Designing a minibinder against a Herbaspirillum regulator of ribonuclease activity B domain-containing protein

An exposed strand edge offers backbone hydrogen bonds, but a partner that takes them must also fit its side chains to the surrounding mix of oily, polar and charged groups. That is the problem posed by this site on the regulator of ribonuclease activity B domain-containing protein from Herbaspirillum.

Target sequence: MKNIVITILMALSLTSALAEECETRNNNISLEKIQGMFGQIKNQAKWDMSAPLVWGYFFVDPSQSKLSELSNYLGTNGYNMVELFFNGKSFTLHVEKSEVHTPESLNQRNTDFSALAKQRCIRSYDGFDVGAPKKS

Starting binder, 64 residues: MEVDRYYAIFNADDEAEARAIAAEVFQRRAEVRGETAPVTVEPLDESDDTFNSFLFVVTVERRR

In silico complex, binder last:
């Protein structure tokens, strides 16, 4: 008898792909809110919204490494890291990009970044800012 | 003296939290430059349907 049984133990790792929903906060910035902001900028600040402005975006998580990895990814997609800092409770990643937005394109960006935060199990995408044109 | 103006929308559980986020963000931005600058954060939108998102105008006063 020469039956050598090679038992390949396939470890059925039932690591549930659904093991945990990440505790990512929902981002609820509405198109209407964004439209209101654009109106204020055009009417009060009188910035040229058809030209590139510097838009900042903010992600927050207790893990520095998650945000460092996100920063590297965004860096290959045309974003510049401004800072990754700790406030005593959590880390904040601040990235920025010089670009033109409409209310609709910014709304889509927020949707995409909310989804990106959830994909990477990041606590939250907290929002954005825009500053005055810097070329004076 | 220079004044930098920003518009920001932050998501948070309430306006006080969102305002604190805004203040922290803009204070840190000044600190990256190695200086402390007065930061004023003003709510700009008082709509009652602004659940969990809050619009601010932020003014940073800087010396050159």
């Amino acid at each position: 008898m020469k039956n050598i049984v090679i038992t390949i133990l396939m470890a059925l790792s039932l690591t549930s792909a659904l093991a945990e929903e990440c505790e990512t906060r929902n981002n609820n910035i509405s198109l209407e809110k964004i439209q209101g902001m654009f109106g204020q900028i055009k009417n009060q600040a009188k910035w040229d919204m058809s030209a590139p402005l510097v838009w900042g975006y903010f992600f927050v998580d207790p893990s520095q490494s998650k945000l460092s990895e996100l920063s590297n990814y965004l860096g290959t997609n045309g974003y510049n890291m401004v800072e990754l800092f700790f406030n005593g409770k959590s880390f904040t990643l601040h990235v920025e990009k010089s670009e033109v937005h409409t209310p609709e394109s910014l709304n889509q960006r927020n949707t995409d970044f909310s989804a990106l935060a959830k994909q990477r199990c990041i606590r939250s995408y907290d929002g954005f800012d825009v500053g005055a044109p810097k070329k004076s | 003296m220079e004044v930098d103006r920003y518009y920001a929308i932050f998501n948070a559980d309430d306006e006080a939290e969102a305002r604190a986020i805004a203040a922290e963000v803009f204070q840190r931005r000044a600190e990256v430059r190695g200086e402390t600058a007065p930061v004023t954060v003003e709510p700009l939108d008082e709509s009652d349907d602004t659940f969990n998102s809050f619009l601010f105008v932020v003014t940073v006063e800087r010396r050159r």

All structures and binding outcomes here are computed predictions, and none comes from measurement.

At the start, the binder's first strand pairs with the target strand running from D126 to A132, while its first helix lies across the target's sheet. Each mutant is made from, and compared with, the best design so far, called the template. Changes always refer to binder residues.

1. What do T50A, in a loop, and L55V, in the third strand, do together? Result: The modelled interface deteriorates, and the starting design remains the template. Binder L55 rests against target M37, whereas the shorter valine meets target K33 instead. Position 50 has no stable contact either way. Losing a hydrophobic partner for methionine is a plausible cause, though the two changes are not separated.

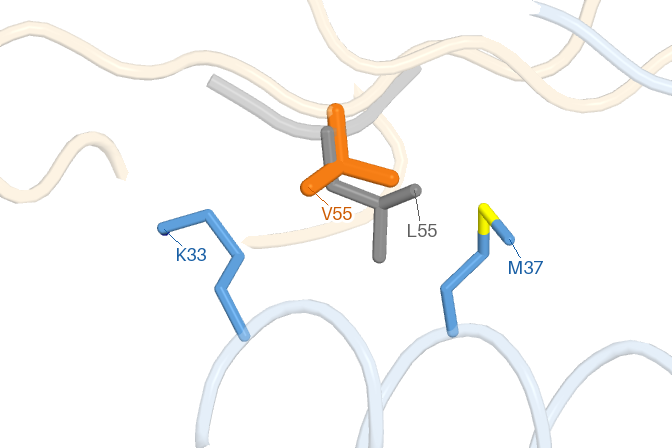
L55V beside target K33 and M37, with the old side chain in gray, the new one in orange and target residues in blue. Each close-up shows one of several predicted models, with close polar atoms joined by dashes; the discussion ignores those that don't recur across predictions.

2. How does N11A, at the end of the first strand, fare? Result: The modelled interface is essentially unchanged, and the template keeps asparagine. Alanine gives up side-chain hydrogen bonds to the backbone of target N26 and N28, but still touches target N27 and pairs with the target D126 backbone. The amide's bonds therefore seem dispensable.

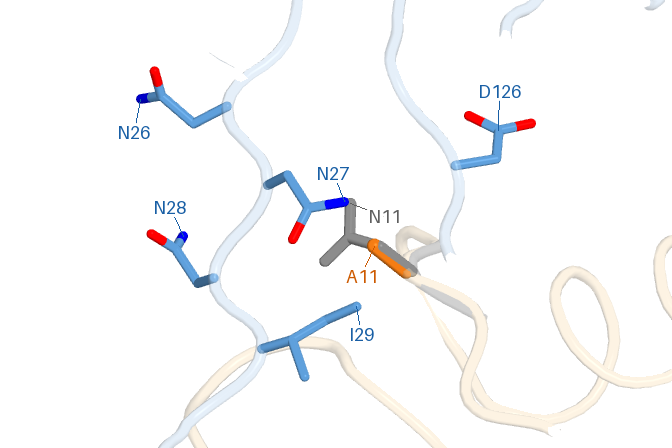
N11A among target N26, N27, N28, I29 and D126.

3. What follows when Y7F removes a hydroxyl from the first strand? Result: The modelled interface improves, and this mutant becomes the template. The ring stays among target M37, I41, A45 and W47, adds a contact with target Q40 and keeps its backbone bond to target V130. This largely nonpolar pocket probably offers a hydroxyl little compensation for leaving water.

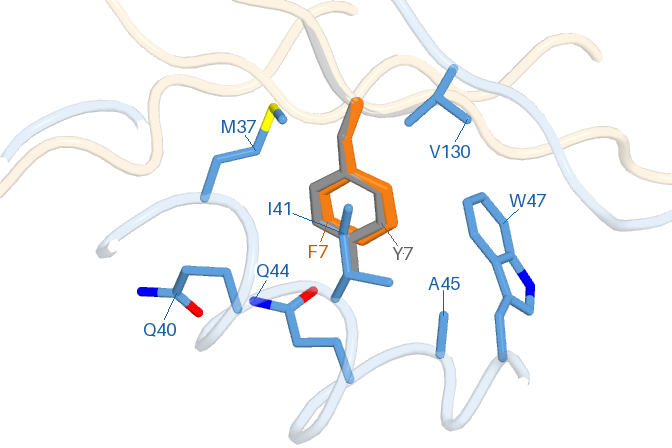
Y7F with target M37, Q40, I41, A45, W47 and V130.

4. What is the effect of reversing a charge in the first helix with E24R? Result: This change makes the modelled interface deteriorate and is dropped. Glutamate lies against target F85 and hydrogen-bonds to target N87. Arginine still touches the asparagine but loses both the bond and the ring contact, suggesting that a shorter hydrogen-bond acceptor fits better here.

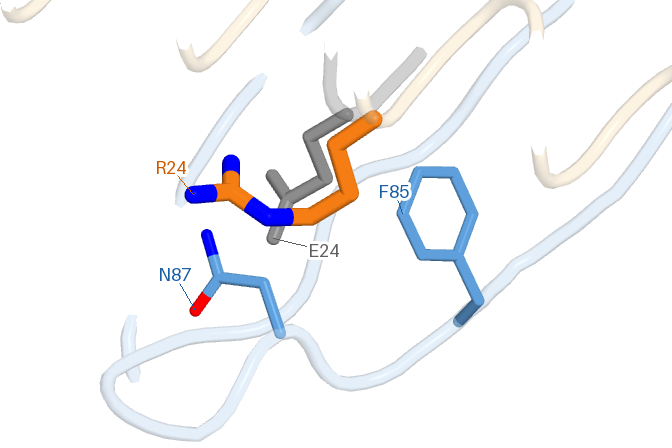
E24R next to target F85 and N87.

5. What happens when S53T adds a methyl group in the third strand? Result: The modelled interface deteriorates sharply, so the template stands. Threonine retains serine's contact with target I29 and its backbone bond to target K33, and also reaches target N28. Elsewhere, binder N11 loses contacts with target N26 and I29, and binder E17 loses its salt bridge to target R25. The target loop may be disturbed, but these contacts do not readily explain so large an effect.

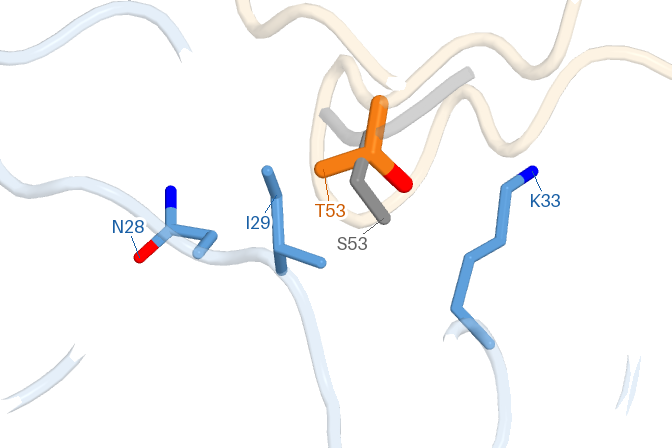
S53T near target N28, I29 and K33.

6. How do N11Q in the first strand and F26W in the first helix combine? Result: With this pair the modelled interface deteriorates, and neither is kept. Glutamine reaches farther, adding contacts that include target R25 and the target Y125 backbone, while tryptophan leans on target D129 as phenylalanine does. The salt bridge from binder E17 to target R25 disappears. Extra hydrogen bonds are no guarantee of progress, and either larger side chain could be responsible.

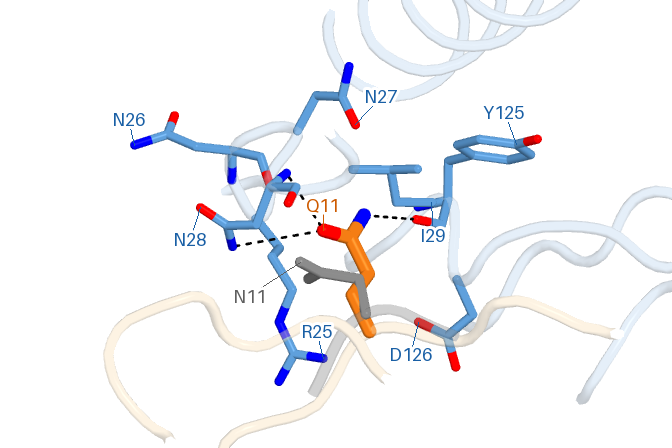
N11Q with the target loop from R25 to I29, plus target Y125 and D126.

7. What comes of pairing the loop change L44Y with F54H in the third strand? Result: The modelled interface deteriorates, leaving the template as it is. Tyrosine adds a hydrogen bond to target Q40, which leucine only touches, and histidine bonds to target K33, which phenylalanine merely grazes. However, that lysine loses its salt bridge with binder D45 and its bond to the binder S53 backbone. The new bonds may come at the expense of more useful ones.

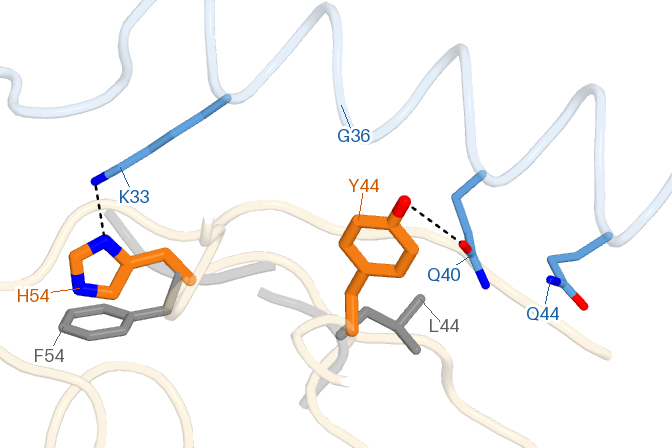
L44Y and F54H alongside target K33, G36, Q40 and Q44.

8. What does R5L do near the start of the first strand? Result: The modelled interface holds about level, and arginine stays in the template. Leucine gives up hydrogen bonds to the backbone of target Q44 and A132 and settles against target A45. The new nonpolar contact may offset the loss, or those bonds may contribute little.

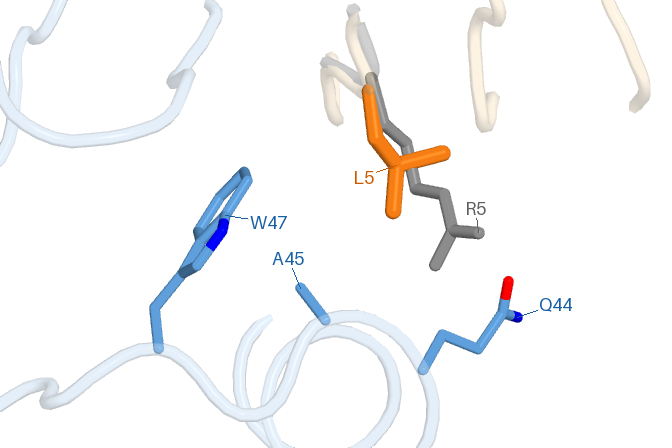
R5L beside target Q44, A45 and W47.

9. How does a mutant with F10V in the first strand and R28K in the first helix compare? Result: The modelled interface improves, and both changes enter the template. Valine keeps the contact with target F58 but leaves target D126. Lysine stays on target F85 without arginine's salt bridge to target E83. Nearby, binder R29 trades its bonds to target H94 and D129 for contacts with target V82 and E83, and binder V25 moves from target F58 to H94. Smaller side chains may let the helix settle differently, but neither change can be credited alone.

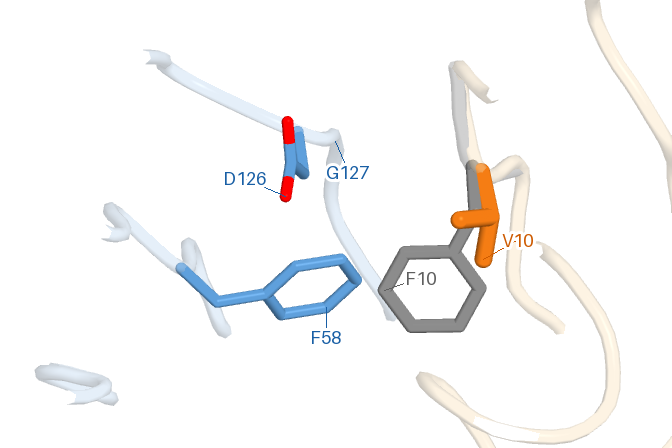
F10V with target F58, D126 and G127.

10. What is the combined effect of Y6I, V25I, F51R and S53T? Result: Again the modelled interface improves, and all four pass into the template. In the helix, binder I25 spans target F58, F85, T92 and H94, where valine reaches only the histidine, so it plausibly fills this aromatic patch better. Binder R51 replaces a glancing loop contact with a hydrogen bond to the target N28 backbone and also touches target S30. Binder position 6 shifts from target V130 and G131 to D129. S53T adds the same target N28 contact as in mutant 5, so its earlier cost either depends on context or is outweighed here.

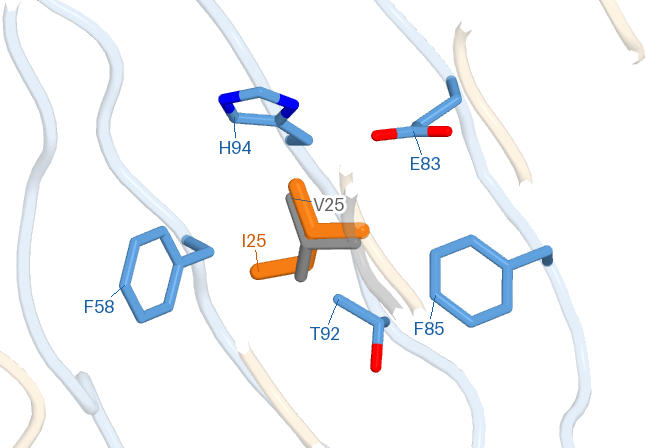
V25I facing target F58, E83, F85, T92 and H94.

11. What happens with I6V in the first strand plus the loop changes A12L, E46D and R51Y? Result: The modelled interface deteriorates greatly, and all four are discarded. The binder shifts, with V6 leaving target D129 for target I41, W47 and the V130 backbone, all partners of binder F7 in the template. That ring loses target M37 and I41. None of the new loop residues holds a contact, so the bond from position 51 to target N28 is gone. The strand appears to slip out of register, though the trigger is not isolated.

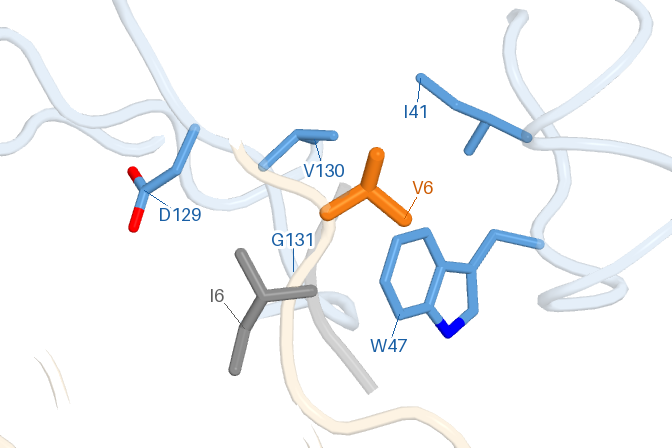
I6V with target I41, W47, D129, V130 and G131.

12. How does shortening a helix side chain with R29S turn out? Result: A steep deterioration of the modelled interface follows, and the template retains arginine. Binder R29 lies against target V82 and makes a backbone hydrogen bond with target E83, whereas serine only brushes target H94. Binder V10 and I21 also lose target F58, and binder F26 loses target H94. The long side chain probably helps seat the whole helix on the sheet.

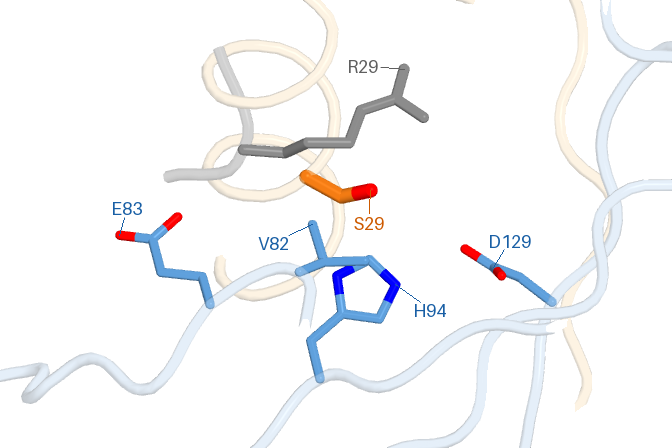
R29S near target V82, E83, H94 and D129.

13. What do A8Q and V10F in the first strand do alongside A12L and D13E in the following loop? Result: The modelled interface deteriorates severely, and nothing is carried forward. The binder moves: Q8 leaves target D129 and takes the backbone bond to target F128 normally made by binder I9, while F10 leaves target F58 and takes binder N11's bond to target D126. Neither loop residue keeps a contact, which costs the salt bridge to target R25. This looks like another register slip. Phenylalanine alone is an unlikely explanation, since earlier templates carry it in the usual register.

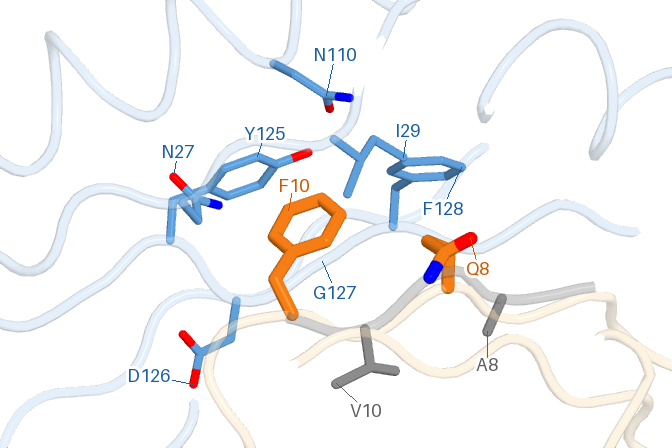
V10F and A8Q among target N27, I29, Y125, D126, G127 and F128.

14. How does the first strand respond to R5W? Result: Here the modelled interface deteriorates, and the change is set aside. Tryptophan lies on target G131 in place of arginine's hydrogen bond to the target Q44 backbone. Binder F7 loses target M37, and binder I21 loses target F58. Since leucine is tolerated in an earlier template, bulk seems a likelier problem than lost charge.

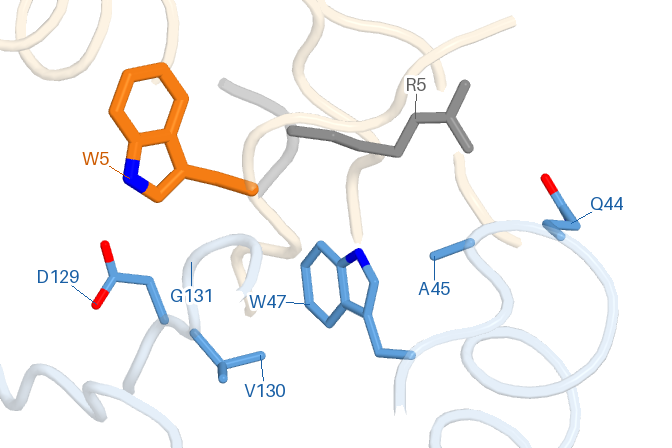
R5W with target Q44, A45, W47 and the strand from D129 to G131.

15. What follows from I9R and N11D in the first strand, with F26L and R29E in the helix? Result: The modelled interface deteriorates drastically, and the template is retained. The binder cannot be placed reliably, so no new contacts can be read. In the template, binder I9 sits among target I29, K33, M37 and F128, where burying a charge would probably be costly. The new acids might also be repelled by target D126 and E83, and F26L removes a ring from target H94 and D129. Any of these could contribute.

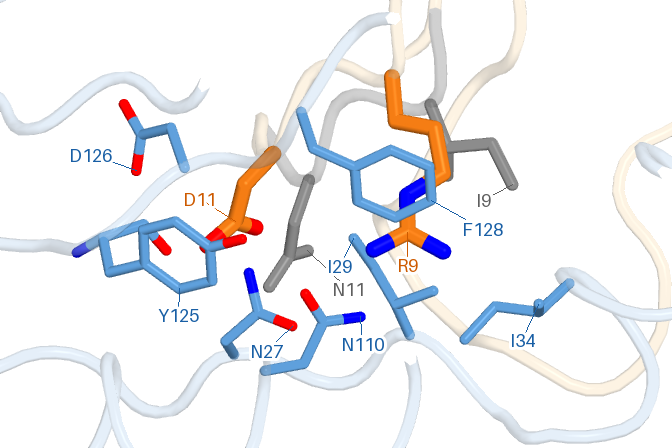
I9R and N11D laid onto the template's pose, near target N27, I29, I34, D126 and F128.

16. What does enlarging the first-strand ring with F7W do? Result: The modelled interface neither improves nor deteriorates appreciably, so phenylalanine stays. Tryptophan preserves the contacts with target M37, I41, A45 and W47 and the backbone bond to target V130, and adds target Q44. The pocket seems to accept a larger ring without rewarding it.

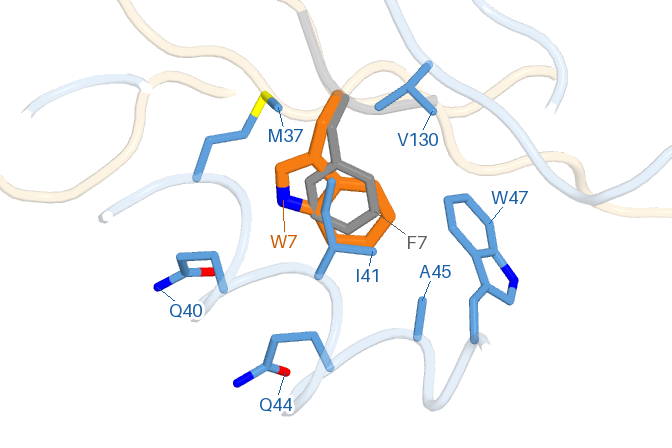
F7W among target M37, I41, Q44, A45, W47 and V130.

17. How do the helix changes E24R and F26Q fare together? Result: The modelled interface deteriorates, and neither is adopted. Arginine stays on target F85 and forms a salt bridge to target E83, but forfeits the bond to target N87. Glutamine loses phenylalanine's contacts with target H94 and D129, and binder I25 and K28 both come away from target F85. The new charge pair apparently cannot make up for looser packing.

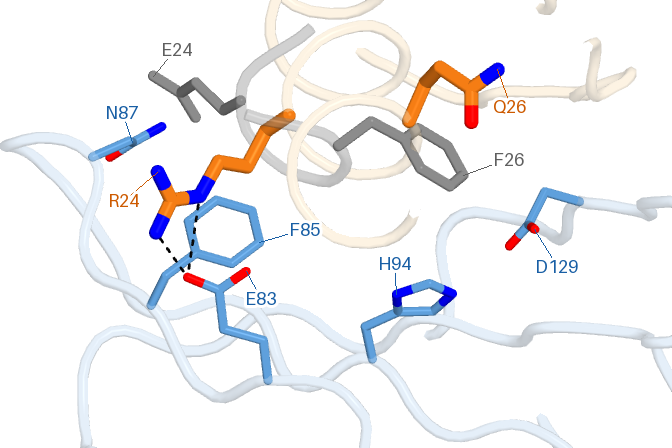
E24R and F26Q with target E83, F85, N87, H94 and D129.

The best design overall is mutant 10, whose modelled interface is confidently predicted and greatly improved over the start. It carries Y6I, Y7F, F10V, V25I, R28K, F51R and S53T.

Final sequence: MEVDRIFAIVNADDEAEARAIAAEIFQKRAEVRGETAPVTVEPLDESDDTRNTFLFVVTVERRR

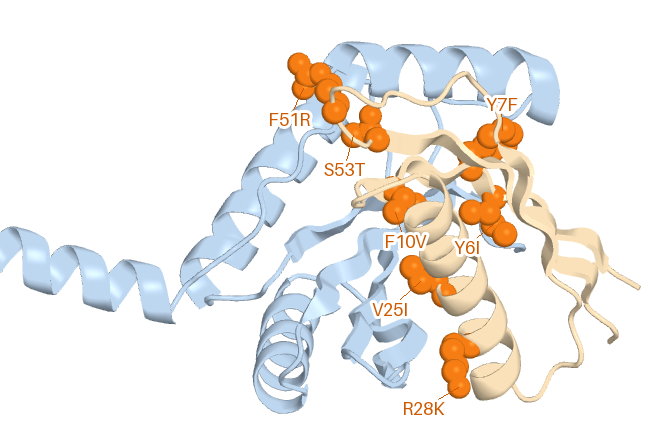
The final complex, with the target in pale blue, the binder in pale orange and side chains that differ from the start as orange spheres.

The predictions favor a binder whose first strand stays in register, with positions 7, 9 and 11 pairing with the backbone of target V130, F128 and D126. Position 7 suits an aromatic ring without a hydroxyl, the only gain traced to a single change. Position 9 appears to need a hydrophobic side chain, while position 11 accepts asparagine or alanine and position 5 arginine or leucine.

Across the target's sheet, the favored binder combines glutamate at 24, isoleucine at 25, phenylalanine at 26, lysine at 28 and especially arginine at 29, with valine at 10 alongside. Binder D13, D45 and R51 add polar contacts at the rim. Of these, only positions 24 and 29 are tested alone. The predictions disfavor arginine at 24, serine at 29, tryptophan at 5, and combinations that shift the strand or put charge into its nonpolar contacts. They also caution against trading established packing for extra hydrogen bonds or salt bridges.